Scientist: A lone tryptophan sits on one of the helices at this site. The target is a DUF3077 domain-containing protein from Pseudomonas, and the binder is a 63-residue minibinder.

Target: MSRPENTTGINLAQHLMTVESCFGNTPIDNRGLMVFNVAGGTNIEDALETAKTLSSGLGQICDHLHDSLNMGEMAYCDGVKTLAFIAEAVSALVWSVQRGMKPRAEGEVRQ

Starting binder: MSDDYEEDIEELKAKAKRYAKRNLKNLRDLEEILEAYDLDDDETRATLDRAYRRFKDADEDDD

Folding the sequences together gives this model.
Amino acid sequence: MSRPENTTGINLAQHLMTVESCFGNTPIDNRGLMVFNVAGGTNIEDALETAKTLSSGLGQICDHLHDSLNMGEMAYCDGVKTLAFIAEAVSALVWSVQRGMKPRAEGEVRQ
Amino acid sequence: MSDDYEEDIEELKAKAKRYAKRNLKNLRDLEEILEAYDLDDDETRATLDRAYRRFKDADEDDD
């Protein structure tokens, strides 16, 4: 009894999983630790749904702030900085998903 | 039942690229907004730079 070979080198029944990605700088402690991470080994579809929601919502908020800026309205400092943090989270999510779909050496560190 | 939970791998790759490109636009918009409001500080800049770097690496792996 043998299993037919398919076009991929990975088992077709295997669920694709995220690769860990850390974000959220800690400049006061300054030990290089990150406050947040995308957990490795999670379902890629769940991570993609999260990235979809955050990237879409962030884009809508950015469009709104752009309109407010053009009308001379004020923006709140912490609100805009919060959006920058969310953009980092989206980048970490997408990176985690894309790495989980490619055959790569484990333990790759970006920094 | 199990095939109802599985999406085509090519569709998942397309979604990831779509969200990456949208986030690149978001990052450019945020950079303009931060500069226009004079909120551009070192930590916020570093946050955006990390996000850009991740997007560039993902795009370069697209062969």

How do they meet?

Colleague: The binder lays two helices along the target's helices, with its Arg54 against that tryptophan, Trp95. Every structure and outcome here is a model's prediction rather than a measurement. Mutated residues are always the binder's, and the partners they touch are the target's.

Scientist: What comes of Asn23 to Ser, Asn26 to Ser and Leu39 to Phe?

Colleague: This variant ranks higher and becomes the best design so far. Both serines give up the asparagines' hydrogen bonds to the target. In the binder's loop, Phe39 keeps leucine's contacts with Cys77 and Val80 and also reaches Lys81. The broader ring may cover that patch better, though no mutation can be credited alone.

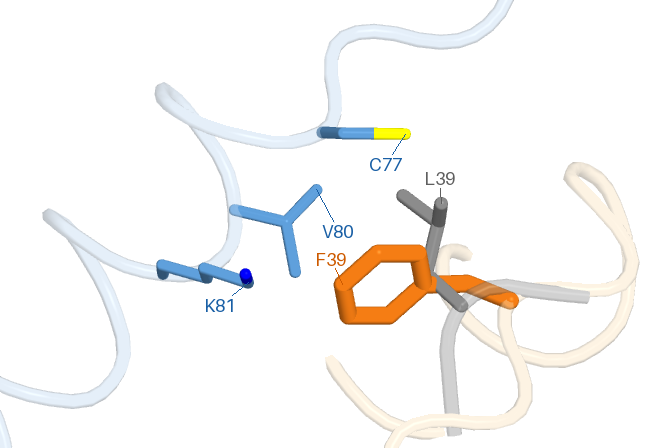
Leu39 to Phe beside Cys77, Val80 and Lys81, with the old side chain gray, the new one orange and target residues blue. Only one of the repeated predictions is pictured each time, with dashes for its possible hydrogen bonds; the text follows the consensus of the predictions, so the two can differ.

Scientist: Building on that, what about Leu12 to Val, Tyr19 to His and Leu34 to Ser?

Colleague: It ranks far lower. On the first helix, Val12 finds some new partners, but His19 loses the target's Leu48 and Ser34 only grazes Val80. Smaller, more polar side chains probably leave those hydrophobic spots poorly covered.

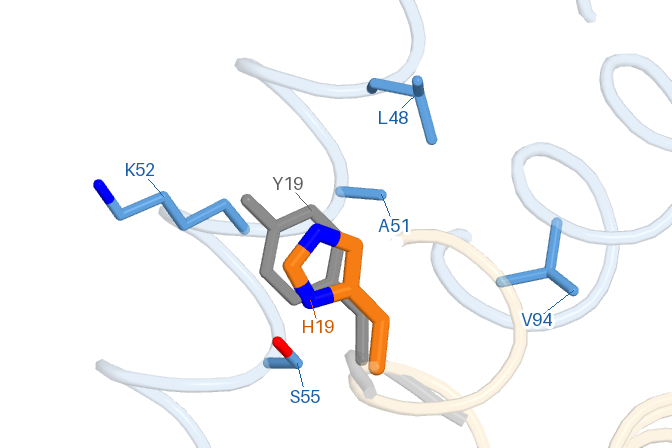
Tyr19 to His near target Leu48, Ala51 and Lys52.

Scientist: And Tyr19 to Asp, Ser23 to Leu, Thr47 to Lys and Arg54 to Met?

Colleague: These are predicted to be very damaging, and the model cannot place the binder reliably. Losing Tyr19's packing and Arg54's hydrogen bond to the target's Ser21 could matter, but there are no new contacts to inspect.

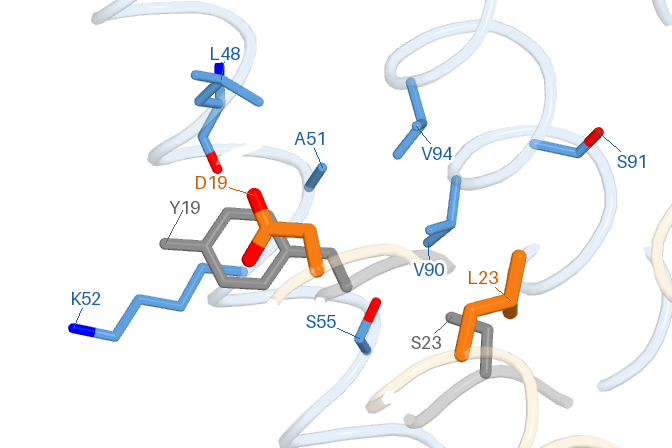
Tyr19 to Asp and Ser23 to Leu near target Leu48, Lys52 and Val90.

Scientist: Suppose we take Ile9 to Met, Ala36 to Pro and Ala51 to Ile.

Colleague: Binding is much less likely, by the model, again with no dependable pose. Proline may disrupt the first helix where Ala36 meets the target's Leu69, and isoleucine may crowd the space Ala51 fills against Ala87.

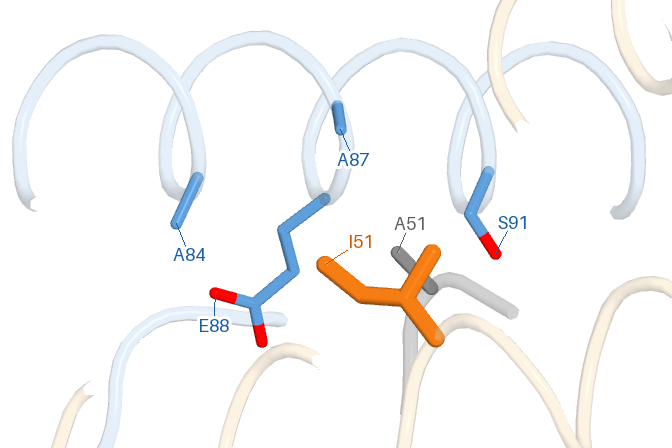
Ala51 to Ile near target Ala87 and Glu88.

Scientist: How about Asp29 to Asn, Leu48 to Val and Arg50 to Glu?

Colleague: That is a far poorer predicted binder. Asn29 replaces a like-charge encounter with the target's Asp63 with a hydrogen bond. On the second helix, however, Val48 scarcely reaches Ala84, and Glu50 puts an acid where arginine formed a salt bridge with Glu88. Those losses plausibly outweigh the relief.

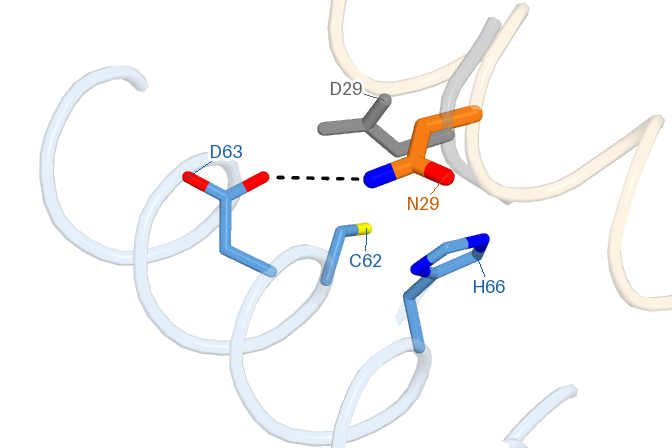
Asp29 to Asn near target Cys62, Asp63 and His66.

Scientist: What happens with Tyr19 to Glu, Leu30 to Phe and Tyr37 to Met?

Colleague: The variant ranks lower. Glu19 keeps tyrosine's partners and hydrogen-bonds to the target's Ser55, while Phe30 touches more than leucine does. Met37 loses a backbone hydrogen bond to Met74. Extra contacts need not mean a better fit, and a carboxylate may be a poor cover for the target's Leu48.

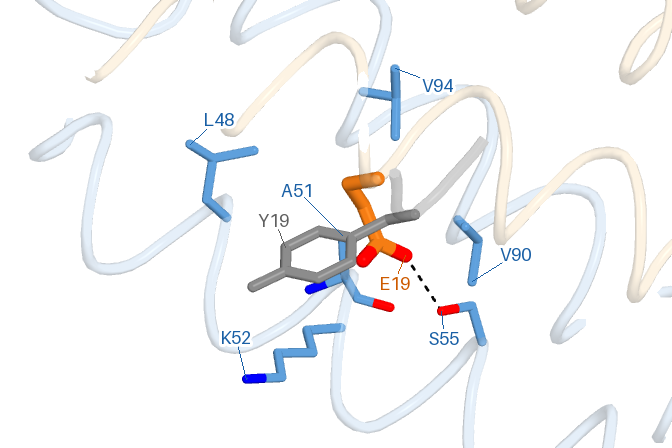
Tyr19 to Glu near target Leu48, Lys52 and Ser55.

Scientist: And Asp8 to Gln, Ala16 to Arg and Arg54 to His?

Colleague: Together they are predicted to be tolerated, ranking about level, so the best design so far stands. His54 still lies against the target's Trp95 but loses Ser21 and Ser91. Gln8 picks up Leu12 and Arg16 adds Val97, which may compensate.

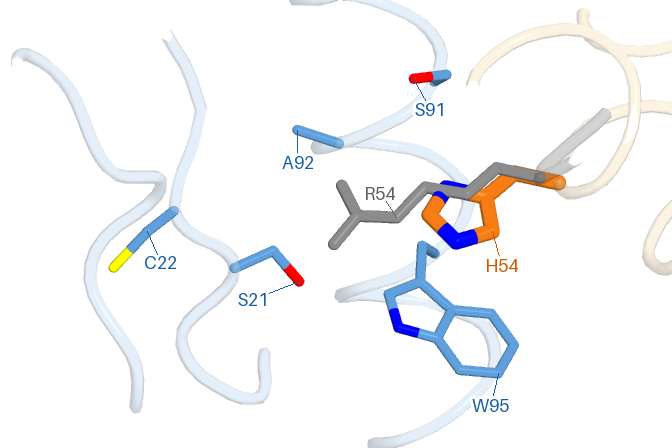
Arg54 to His near target Ser21, Ser91 and Trp95.

Scientist: What of Tyr5 to Phe, Asp8 to Asn and Thr47 to Ser?

Colleague: The model expects them to impair binding. Phe5 shifts from the target's Asn11 to Leu12 and Leu16, and position 8 still has no steady partner. Ser47 trades packing on Ala84 and Glu88 for a hydrogen bond to Glu88, so threonine's methyl group may be useful there.

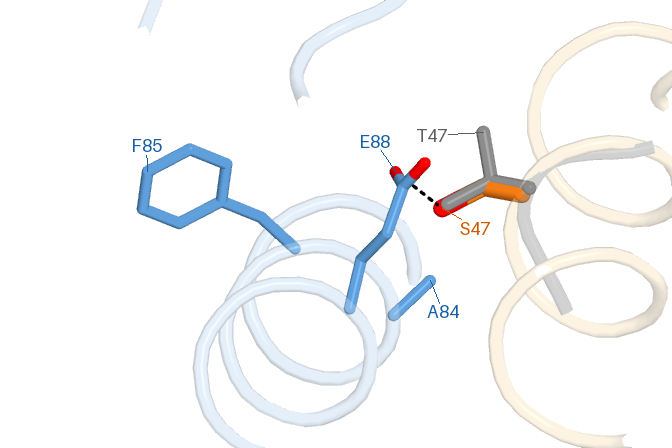
Thr47 to Ser near target Ala84 and Glu88.

Scientist: Take Asp8 to Asn, Tyr19 to Asp and Ala58 to Leu.

Colleague: That ranks far lower, with no trustworthy placement. Ala58's backbone hydrogen bond to the target's Gln98 can no longer be assessed. Both variants with Asp19 lack a clear pose, suggesting that a short acid cannot replace the ring, though other mutations accompany it each time.

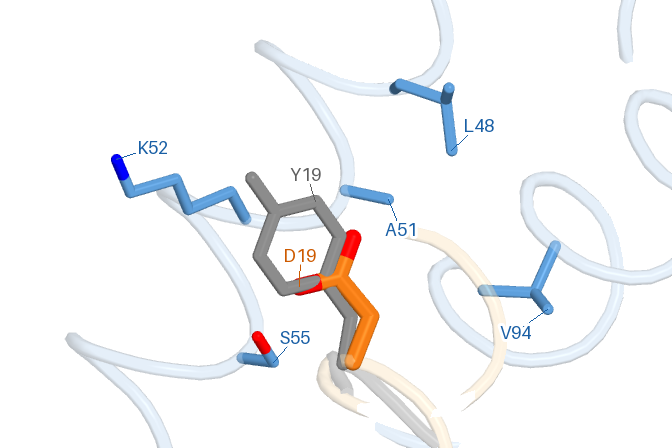
Tyr19 to Asp near target Leu48, Ala51 and Lys52.

Scientist: Where do Leu12 to Ile, Phe39 to Met and Thr47 to Trp land?

Colleague: They give a poorer predicted binder. Ile12 trades the target's Glu45 for Ile44 and Met101. Met39 slips off Val80 and Lys81, and Trp47 lies on Lys81 and Phe85 instead of Ala84 and Glu88. Tryptophan may be too bulky for threonine's place.

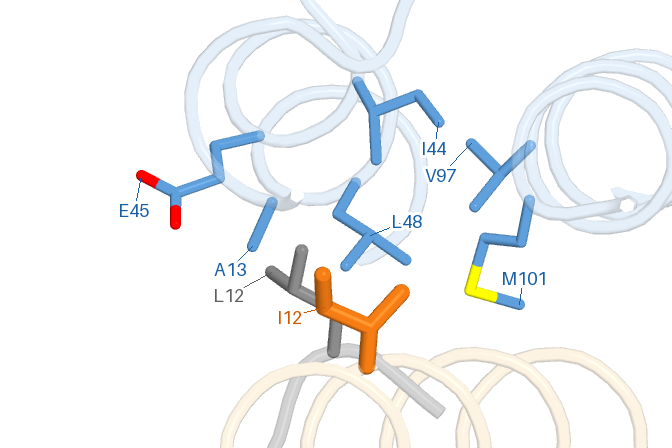
Leu12 to Ile near target Ile44, Leu48 and Met101.

Scientist: And Leu12 to Val, Ser23 to Asn and Tyr37 to Ser?

Colleague: This one is less likely to bind, by the model. Val12 keeps the target's Leu48, and Asn23 regains its backbone hydrogen bond to Ala87. Ser37, though, loses Met74 and only brushes Leu69 and Ala75, so the missing ring is a plausible cost.

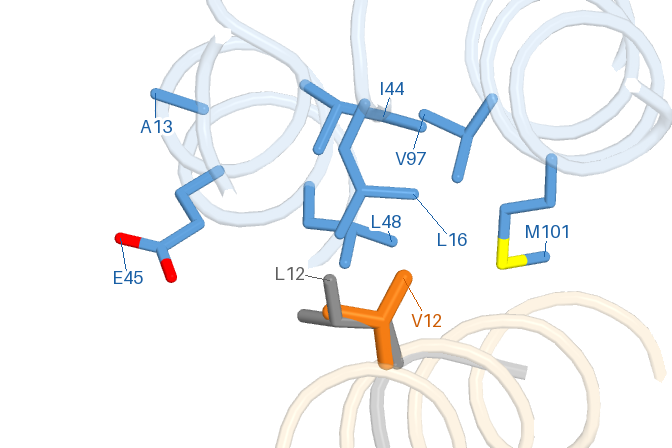
Leu12 to Val near target Leu48 and Met101.

Scientist: What about Tyr5 to Glu, Asp8 to Val, Asp29 to Ile and Ala58 to Val?

Colleague: They are predicted to improve binding, and this becomes the best design so far. Ile29 removes the like charge beside the target's Asp63 and packs against Cys62, Asp63 and His66. Val58 keeps the backbone hydrogen bond to Gln98 and adds packing on Val94, Trp95 and Gln98. Glu5 meets Leu12, and Val8 meets Ala13. Less repulsion and more hydrophobic cover probably help, but the gain belongs to the set.

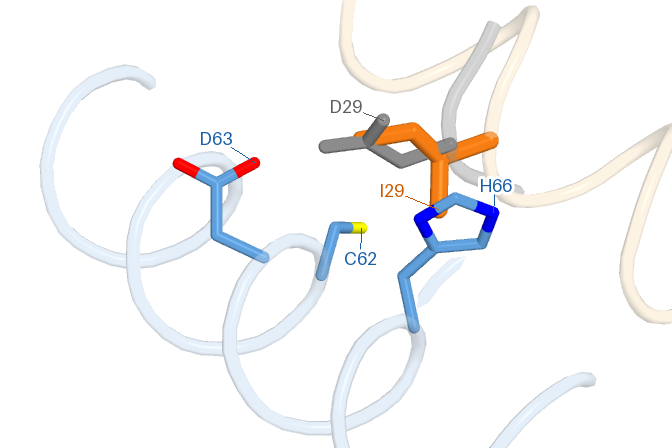
Asp29 to Ile near target Cys62, Asp63 and His66.

Scientist: From that design, how do Lys13 to Leu, Lys15 to Asp and Arg54 to His fare?

Colleague: They rank far lower. Leu13 adds the target's Gln98, but Asp15 loses Leu48. His54 holds only Ser91, giving up Ser21, Cys22, Ala92 and Trp95. The earlier His54 variant keeps Trp95 and ranks level, so histidine's effect may depend on context, or the other mutations may be responsible.

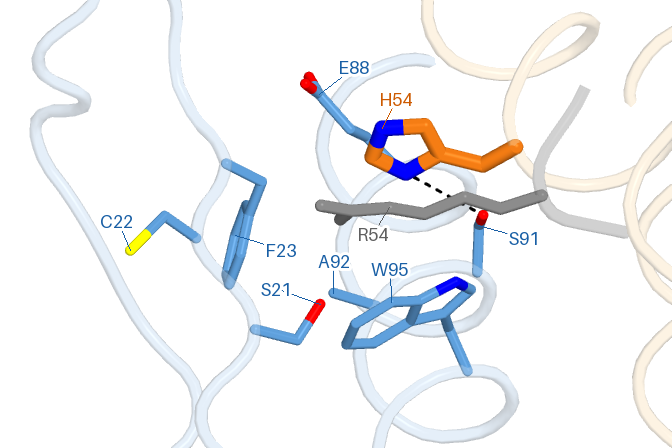
Arg54 to His near target Ser21, Cys22, Ser91 and Trp95.

Scientist: And Leu30 to Asn, Leu34 to Val, Phe39 to Tyr and Val58 to Ala?

Colleague: The prediction is a large loss in binding. Val34 keeps the target's Val80, and Tyr39 adds a backbone hydrogen bond to Ala75. But Asn30 leaves Cys62 and sets a polar amide against Leu83, while Ala58 loses Val94 and Trp95. Thinner hydrophobic packing is a likely cause.

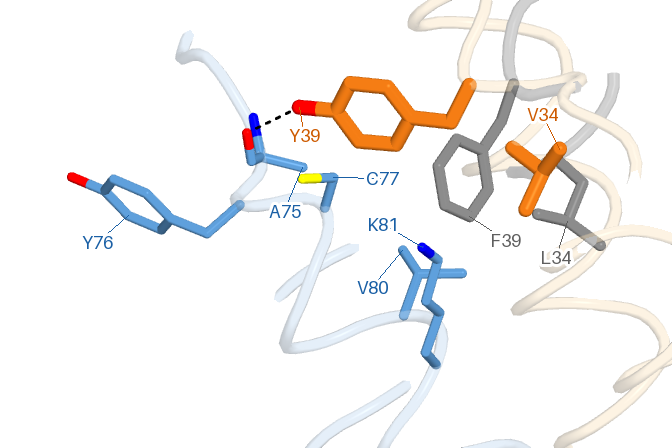
Phe39 to Tyr and Leu34 to Val near target Ala75, Cys77 and Val80.

Scientist: What follows from Ile9 to Thr, Ser23 to Gln, Thr44 to His and Arg50 to Phe?

Colleague: Binding becomes far less likely, by the model, and the pose is uncertain. Phenylalanine cannot reproduce Arg50's salt bridge with the target's Glu88. The other replaced residues make only glancing contact, though larger side chains at 23 and 44 might crowd the interface.

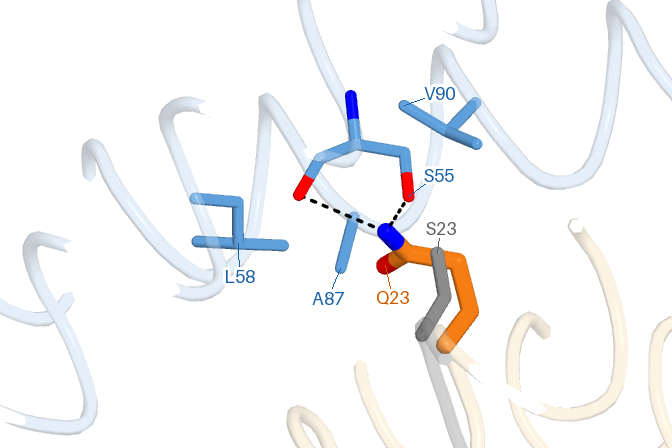
Ser23 to Gln near target Ser55, Ala87 and Val90.

Scientist: Consider Lys17 to Gln, Tyr37 to Met, Thr44 to Asp and Arg50 to Asp.

Colleague: It is a much poorer predicted binder. Position 17 stays marginal, Met37 moves from the target's Met74 to Ala75, and Asp44 gains a salt bridge with Lys81. Asp50 hydrogen-bonds to Asn25 but loses the Glu88 bridge. Every variant replacing Arg50 ranks far lower, which suggests its charge matters.

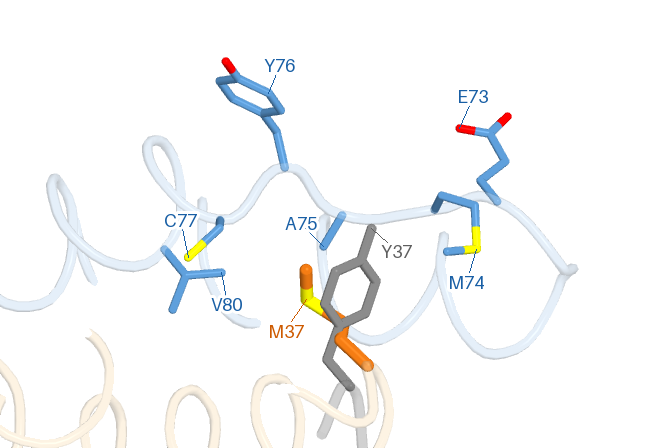
Tyr37 to Met near target Met74 and Ala75.

Scientist: How about Glu5 to Gln, Leu30 to Asn, Leu34 to Ile and Leu48 to Val?

Colleague: These are predicted to be strongly damaging. Gln5 moves from the target's Leu12 to Gly9, and Ile34 keeps Val80. Asn30 again leaves Cys62, and Val48 again hardly reaches Ala84. Both positions seem to need leucine's nonpolar reach.

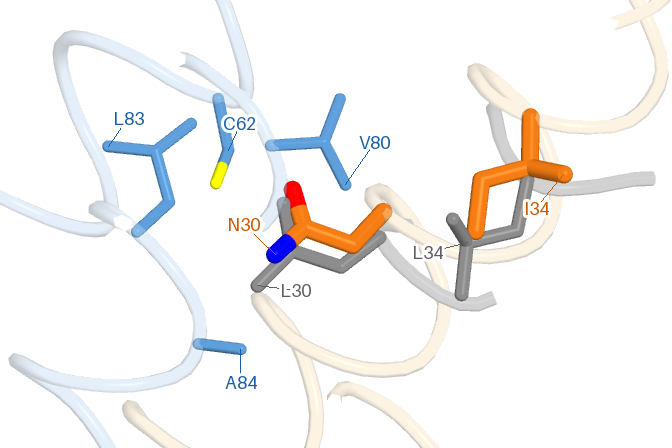
Leu30 to Asn and Leu34 to Ile near target Cys62, Val80 and Leu83.

Scientist: And Asp4 to Glu, Val8 to Leu, Glu32 to Leu and Ala51 to Arg?

Colleague: The variant ranks far lower. Position 4 stays unengaged and Leu8 adds the target's Leu12, but Leu32 forfeits a hydrogen bond to His66. Arg51 leaves Ala87 and hydrogen-bonds to Ser91, while the binder's Arg50 loses its salt bridge. Bulk at 51 may unsettle its neighbors.

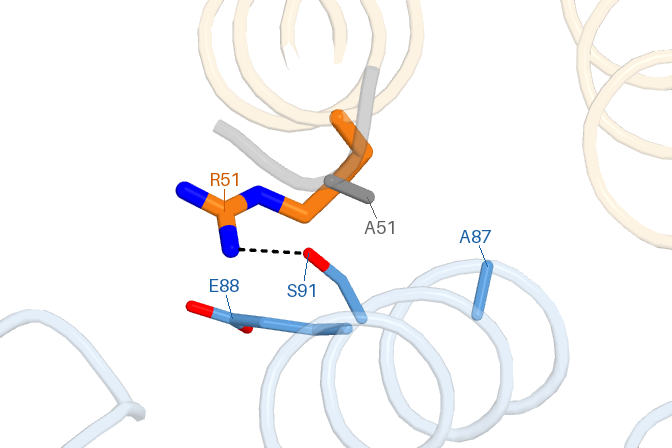
Ala51 to Arg near target Ala87, Glu88 and Ser91.

Scientist: What about Glu5 to Arg, Ala16 to Tyr, Ile29 to Leu and Phe55 to Leu?

Colleague: They are predicted to impair binding severely. Arg5 shifts from the target's Leu12 to Ala13, and Tyr16 packs on Leu48, Val94 and Val97, which alanine only skims. Leu29 loses His66, and Leu55 exchanges Val90, Ser91 and Val94 for Ala87. The lost phenyl ring may matter, but the contacts do not single out a cause.

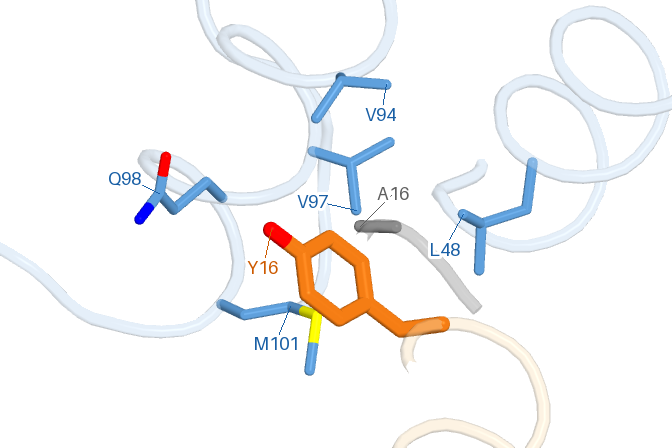
Ala16 to Tyr near target Leu48, Val94 and Val97.

Scientist: Which design comes out best overall?

Colleague: The one combining Asn23 to Ser, Asn26 to Ser and Leu39 to Phe with Tyr5 to Glu, Asp8 to Val, Asp29 to Ile and Ala58 to Val. It ranks far higher than the start, with a confidently predicted interface.

Final binder: MSDDEEEVIEELKAKAKRYAKRSLKSLRILEEILEAYDFDDDETRATLDRAYRRFKDVDEDDD

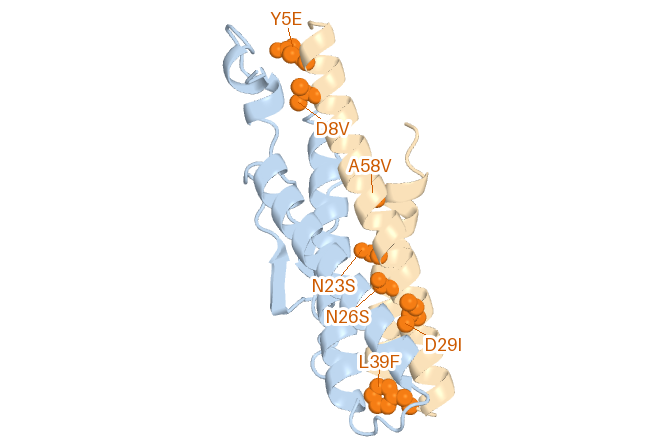
The final complex, with the target pale blue, the binder pale orange and side chains that differ from the start as orange spheres.

Scientist: So what does this target want from a binder?

Colleague: The predictions favor broad hydrophobic cover, though the mutations come in groups and each preference is an inference. On the first helix, that means Tyr19 over the target's Leu48, Ala51 and Lys52, Ile29 beside Asp63, Leu30 on Cys62 and Leu83, and Tyr37 on Met74. In the loop, Phe39 covers Cys77 and Val80. On the second helix, Leu48 reaches Ala84, while Phe55 and Val58 cover the patch around Val94.

They also favor Arg50 paired with the target's Glu88, Arg54 across Trp95, and small side chains at binder positions 23, 26, 47 and 51. They weigh against acids at 19, 29 and 50, bulk at 51, proline within the first helix, and trading hydrophobic packing for an extra hydrogen bond.